The target is an HD domain-containing protein from Candidatus Aerophobetes bacterium Ae_b3b, possibly a single domain of it.

Target sequence: MELDQVEKKLKKKVKEIFLKTVPRYYDHTLKVVANMKRIAKEIDDPEDKTILLLAAYLHDIGYSVPYRGDYVDNISHQALKIKLHSDVGAKVTEEVLETMGIEPEVVRKVSYLVSVHHREHIEDRHLKMLLQADKV

Starting design, an 81-residue minibinder: SPERAVRRLRNIKDIIVEIARNGGGPQAVIDEFERGFERALRDYRAAVAAGRRTLDDPIDSFEDALISIALNFAESLRRAQ

Modelled complex:
Amino acid sequence: MELDQVEKKLKKKVKEIFLKTVPRYYDHTLKVVANMKRIAKEIDDPEDKTILLLAAYLHDIGYSVPYRGDYVDNISHQALKIKLHSDVGAKVTEEVLETMGIEPEVVRKVSYLVSVHHREHIEDRHLKMLLQADKV
Amino acid sequence: SPERAVRRLRNIKDIIVEIARNGGGPQAVIDEFERGFERALRDYRAAVAAGRRTLDDPIDSFEDALISIALNFAESLRRAQ
Repeated sequence: MELDQVEKKLKKKVKEIFLKTVPRYYDHTLKVVANMKRIAKEIDDPEDKTILLLAAYLHDIGYSVPYRGDYVDNISHQALKIKLHSDVGAKVTEEVLETMGIEPEVVRKVSYLVSVHHREHIEDRHLKMLLQADKV
Repeated sequence: SPERAVRRLRNIKDIIVEIARNGGGPQAVIDEFERGFERALRDYRAAVAAGRRTLDDPIDSFEDALISIALNFAESLRRAQ
């Protein structure tokens, strides 16, 4: 499946997820994706471009995980996600990308980036680029 | 970076306020939560300005404070029901 087709399917999926849960994160996601496309123009490796683009779309998806209960329970869920959203987001990332038929190695690399996307001390080229894109 | 950390936690605070407003939470309780956030933010900024020599990463303390404040907020909303 070509990257343009993967992106189209993923964008639709991420839009559906965020607009039903936390709509303001979709606007943020689109800004991060736009930044990532600029940064990635100088990358020749198609797999690297794919990994970075998918990570930009999915990095905050953990905030969309549904809660059970009323609005007060939702508040408790959001509070706990302050430290847990990256791990939860990595699991959502795996499920979404696996359902789309993305290669397991790519799924693992994107899921890893999502799980650590707020840890600025980690030395990883892809993570540094994701953090640069996330400066919006 | 400190700006990114503030932006992230403020966005979460704003989401929590929106949930409470849409759920009909009493404004006085919401206002108290927002004051709690601003106190935690002031503490974070002071720690960043002073804290190159602190043992704890200031962002961890800010996150812990916001979690505690938000869970107390949820409890207050429950009591108001």

The site is mostly helical. Target I75, A79 and I82 form a nonpolar strip, bordered by charged R24, D70, D73 and K83, and the binder meets it with helices 1 and 3. Every structure and effect on binding here comes from computation, not experiment.

## Trial 1

A20→G, F73→V and R78→Q are expected to weaken binding greatly. The variant has no reliable placement on the target. In the starting design, binder F73 rests against target I75, while binder R78 forms salt bridges with target D70 and D73. Losing nonpolar bulk and charge could both hurt, and glycine may loosen helix 1.

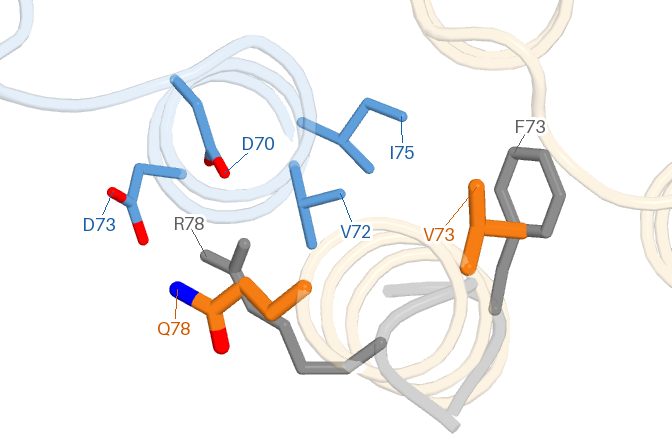
R78→Q and F73→V overlaid on the earlier pose near target D70, V72, D73 and I75, with old side chains gray, new ones orange and target residues blue. These views use one predicted model apiece and draw its polar contacts as dashes; a bond that most other predictions lack is treated as absent in the text.

## Trial 2

With R7→N and D64→E, the binder is predicted to bind about as strongly as the running best, which remains the starting design. Binder N7 loses the arginine's hydrogen bonds to the backbone of target D134 and V136, while binder E64 preserves the salt bridge to target K83. Those hydrogen bonds may be dispensable, unless the glutamate compensates.

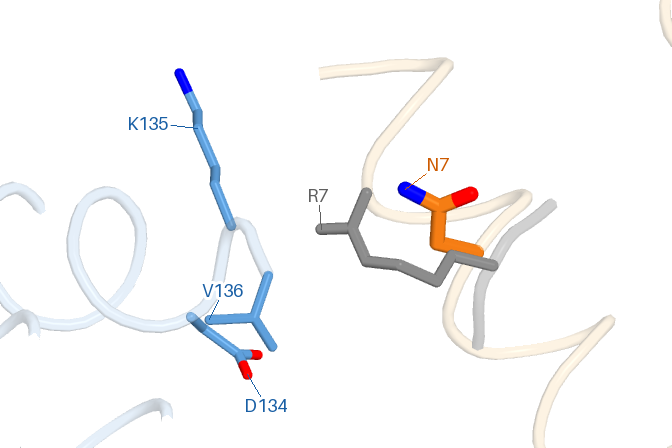
R7→N beside target D134, K135 and V136.

## Trial 3

When L9→M, I12→A and I15→N are modeled, the complex is stabilized, and this becomes the running best. Along helix 1, M9 makes fuller contact with target I82, and A12 keeps touching that residue but leaves target Y63. Binder N15 gives up target R24, stays against Y25 and hydrogen-bonds to Q78. The fit may be closer overall, but no single replacement can be credited.

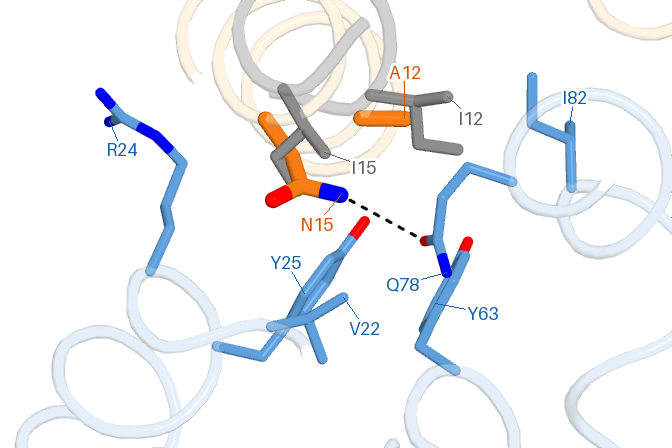
I15→N and I12→A among target V22, R24, Y25, Y63, Q78 and I82.

## Trial 4

Set against the running best, the R8→N, N15→I, E18→Q variant has inferior predicted binding. Binder position 8 loses contact with target H118, position 15 its hydrogen bond to target Q78, and position 18 its salt bridge to target R24. The missing charge pair is one plausible cause.

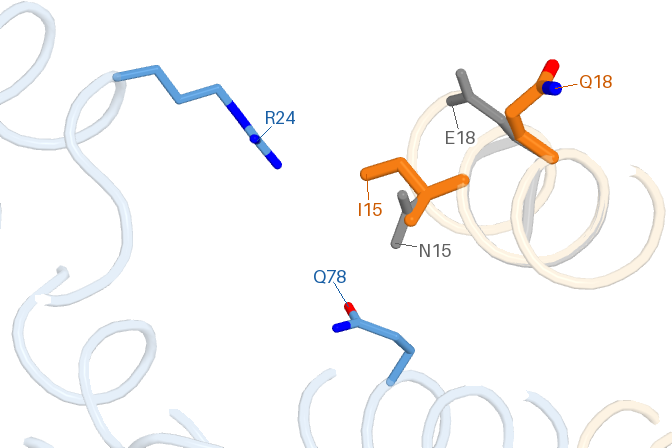
N15→I and E18→Q near target R24 and Q78, with the old binder overlaid on the new pose.

## Trial 5

According to the prediction, the N15→I, P58→V, S76→A variant binds much like the running best, and it is not kept. Binder positions 58 and 76 make no lasting target contact. Binder I15 exchanges the hydrogen bond for packing against target R24, Y25 and Q78, suggesting that either chemistry serves here.

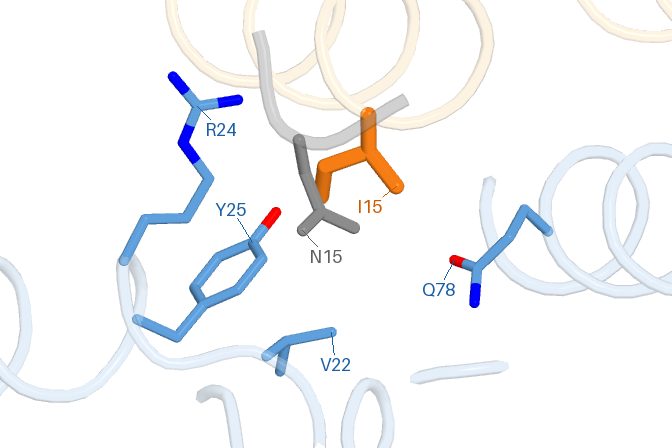
N15→I among target V22, R24, Y25 and Q78.

## Trial 6

I16→V and A20→L are expected to weaken binding sharply. No dependable complex emerges. In the running best, binder I16 lies against target I75, and binder A20 grazes target Y71 and I75. Valine may underfill the first spot, or leucine may crowd the second.

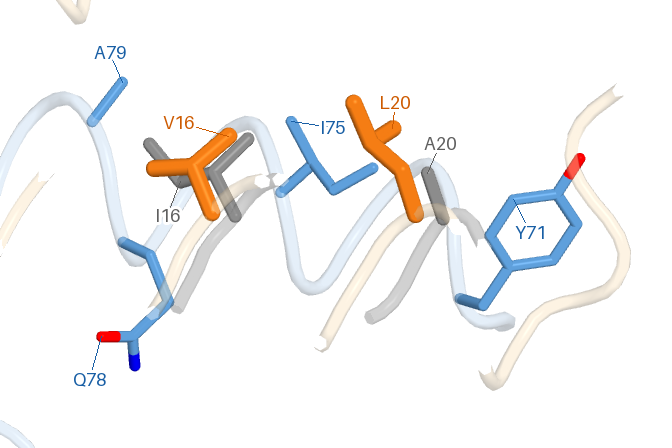
I16→V and A20→L overlaid on the earlier pose near target Y71, I75, Q78 and A79.

## Trial 7

With N11→H, I16→S and Q81→Y, the binder is predicted to bind far more weakly than the running best. Its placement is uncertain. Binder N11 and Q81 only skim the target beforehand, so suspicion falls on S16, a small polar substitute for the isoleucine covering target I75.

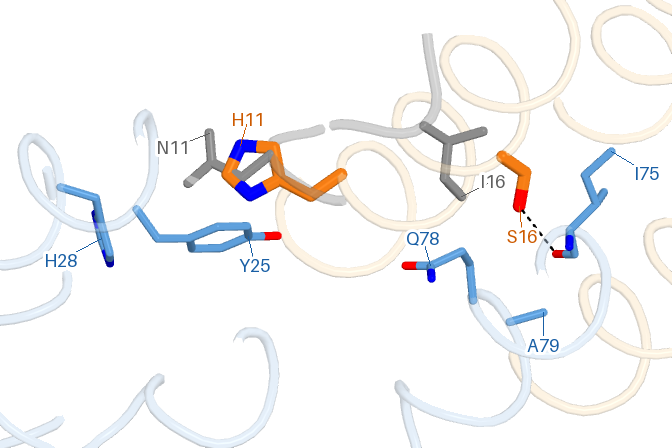
I16→S and N11→H near target Y25, H28, I75, Q78 and A79.

## Trial 8

When I19→H and I67→V are modeled, the complex is strongly destabilized. On helix 1, H19 retains target N74 and I75 but loses Y71. On helix 3, V67 retains target I82 but loses K83. A polar imidazole may be a poor match for the nonpolar surface of target Y71 and I75, though the replacements are not tested separately.

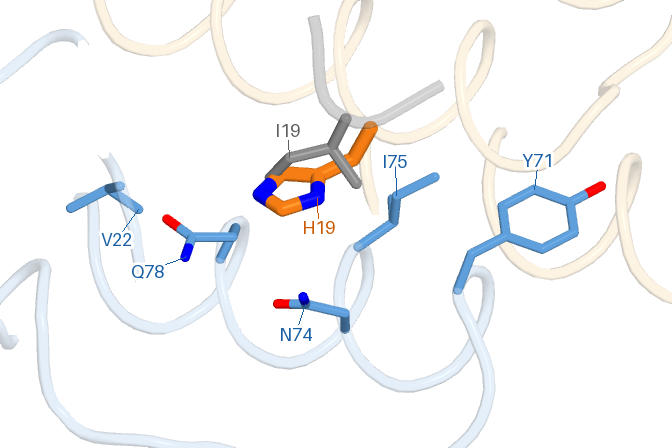
I19→H among target V22, Y71, N74, I75 and Q78.

## Trial 9

Compared with the running best, the R7→I, A74→D, L77→M variant has far inferior computed binding. It cannot be placed reliably. Binder A74 lies near target V72, I75 and S76, where partly burying an aspartate could be costly. Isoleucine also cannot reproduce binder R7's hydrogen bond to the backbone of target K135.

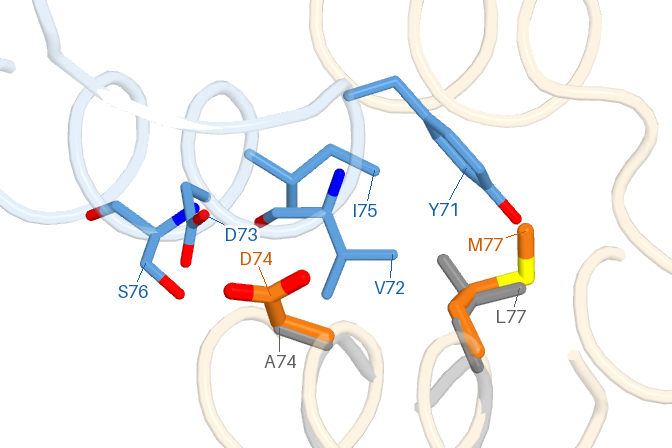
A74→D and L77→M overlaid on the earlier pose near target Y71, V72, D73, I75 and S76.

## Trial 10

According to the prediction, the A20→V, F73→Y, L77→T variant binds much worse than the running best. No trustworthy arrangement is found. All three original binder residues border target I75, so added bulk or hydroxyl groups may disturb a snug nonpolar enclosure.

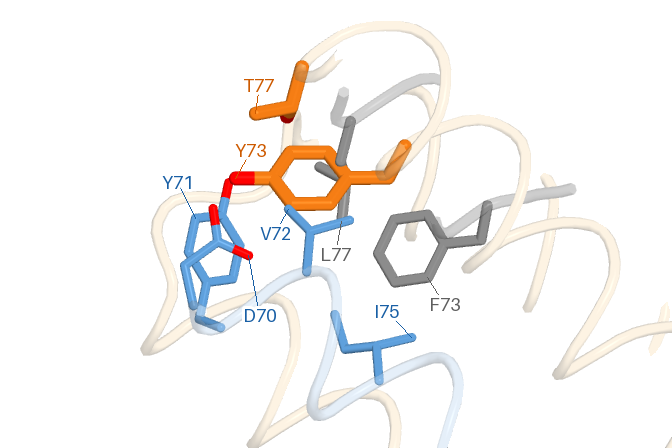
L77→T and F73→Y overlaid on the earlier pose near target D70, Y71, V72 and I75.

## Trial 11

D14→H, L71→N and Q81→T are expected to weaken binding. Binder L71 sits against target S76 and A79, which the asparagine only brushes. Since binder positions 14 and 81 are peripheral, the lost leucine packing is the likeliest explanation.

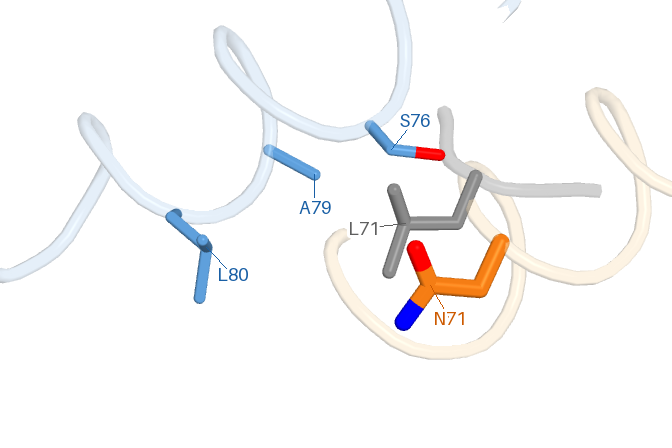
L71→N beside target S76, A79 and L80.

## Trial 12

With A12→L and E63→Q, the binder is predicted to bind more weakly than the running best. Binder Q63 keeps contact with target I82 and K83, but the larger binder L12 makes less contact with I82. Nearby, binder N15 loses its packing against target Y25 and its hydrogen bond to Q78, hinting that leucine shifts helix 1.

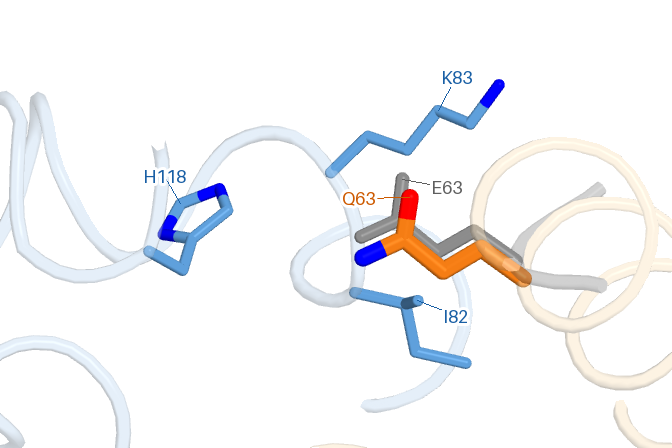
E63→Q beside target I82, K83 and H118.

## Trial 13

When E18→V and R78→Y are modeled, the complex is destabilized. Binder V18 cannot form the salt bridge to target R24, nor binder Y78 those to target D70 and D73. Neither offers much packing in return, suggesting that these edges favor complementary charge.

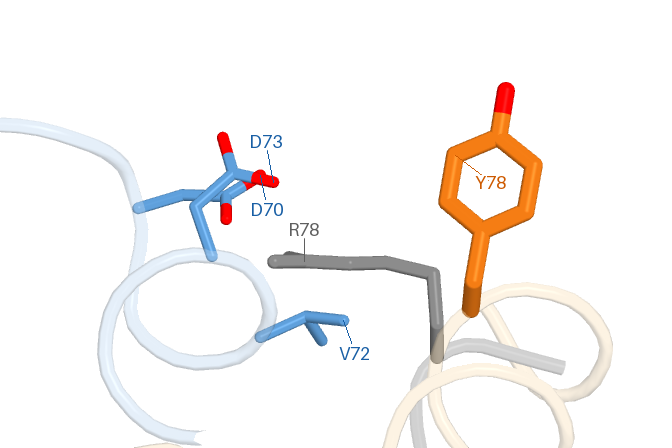
R78→Y beside target D70, V72 and D73.

## Trial 14

Set against the running best, the D14→N, E18→M, D64→S variant shows inferior predicted binding. Three binder acids are removed, and the salt bridges from position 18 to target R24 and position 64 to target K83 disappear. Binder E63 pairs with K83 instead, apparently without making up the loss.

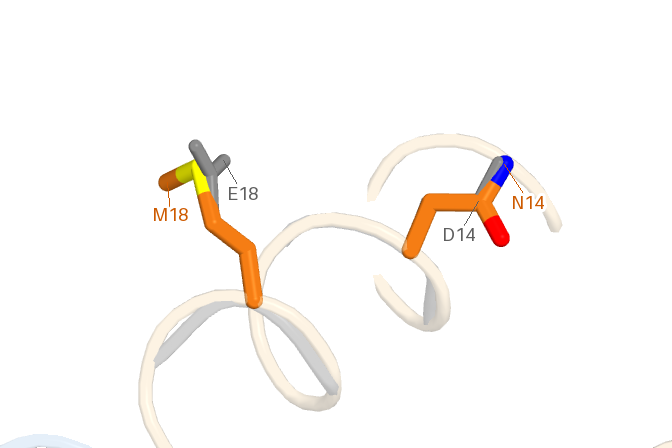
E18→M and D14→N, with the old binder overlaid on the new pose and no target residue close enough to draw.

## Trial 15

According to the prediction, the E18→D, L66→M variant binds far better than the running best and takes its place. Binder D18 keeps the salt bridge to target R24, and binder M66 still meets target I82. Elsewhere, binder R4 and R8 gain hydrogen bonds to the backbone of target H117 and I82, respectively, and binder I16 reaches target Q78. The direct contacts do not explain so large a gain; a subtle reseating of the binder might.

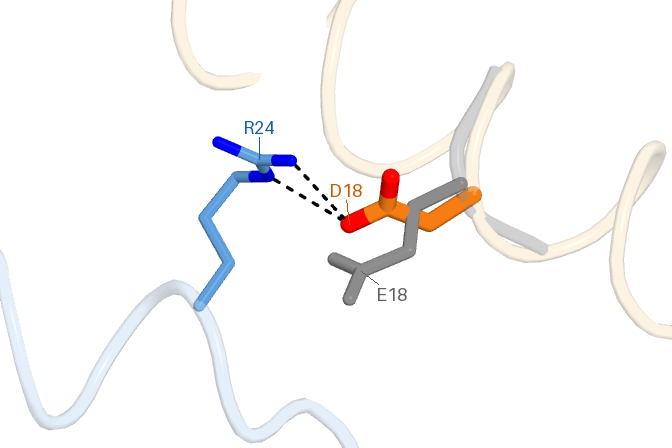
E18→D beside target R24.

## Trial 16

N11→R, R52→D and I67→V are expected to improve binding, and all are carried forward. Binder R11 keeps a hydrogen bond to target H28, lies against Y25 and H28, and adds a hydrogen bond to the backbone of target V136. Its longer reach plausibly helps, though its effect is not isolated. Binder D52, in a loop, has no stable target contact. Binder V67 touches target A79, I82 and K83, and its acceptance here points toward H19 as the problem in trial 8.

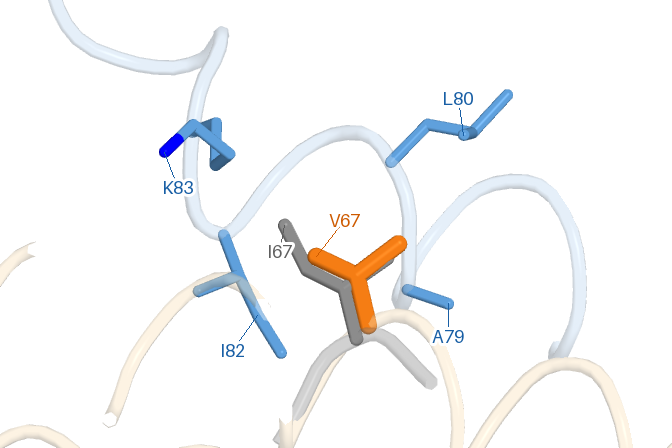
I67→V among target A79, L80, I82 and K83.

## Trial 17

With R7→Y, D14→E and L71→F, the binder is predicted to bind far more weakly than the running best. Binder Y7 gains a hydrogen bond to target H28, binder F71 extends to target L80, and binder E14 stays against target R24. However, binder R4 and R8 lose their hydrogen bonds to target H118. The aromatic rings may gain local contacts at the expense of the wider fit.

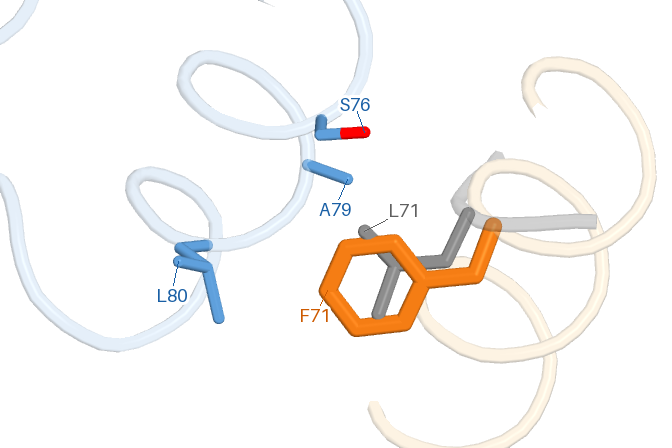
L71→F beside target S76, A79 and L80.

## What the predictions favor

The best design comes from trial 16, with far stronger predicted binding than the start. It carries L9→M, N11→R, I12→A, I15→N, E18→D, R52→D, L66→M and I67→V.

Final sequence: SPERAVRRMRRAKDNIVDIARNGGGPQAVIDEFERGFERALRDYRAAVAAGDRTLDDPIDSFEDAMVSIALNFAESLRRAQ

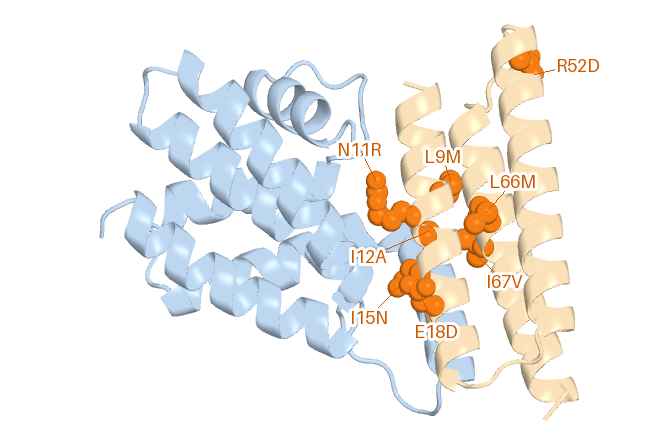
The final complex, with the target pale blue, the binder pale orange and side chains that differ from the start as orange spheres.

The predictions favor nonpolar cover for the target's central strip: binder I16, I19 and F73 around target I75, binder V67 and L71 around target A79, and binder M9, A12 and M66 near target I82. Binder position 15 appears to accept asparagine or isoleucine.

Around that strip, they favor matched charges and hydrogen bonds. Acids at binder positions 18, 63 and 64 face target R24 and K83, and binder R78 faces target D70 and D73. Binder arginines 4, 8 and 11 reach the region formed by target H28, H118, D134 and V136.

Because the replacements come in groups, lessons about single positions remain inferences. The predictions argue against polar residues at binder positions 16, 19 and 71, removing the charge at 18 or 78, and adding aromatic bulk at 7 and 71 together. They also favor keeping alanine at binder positions 20 and 74, next to target I75.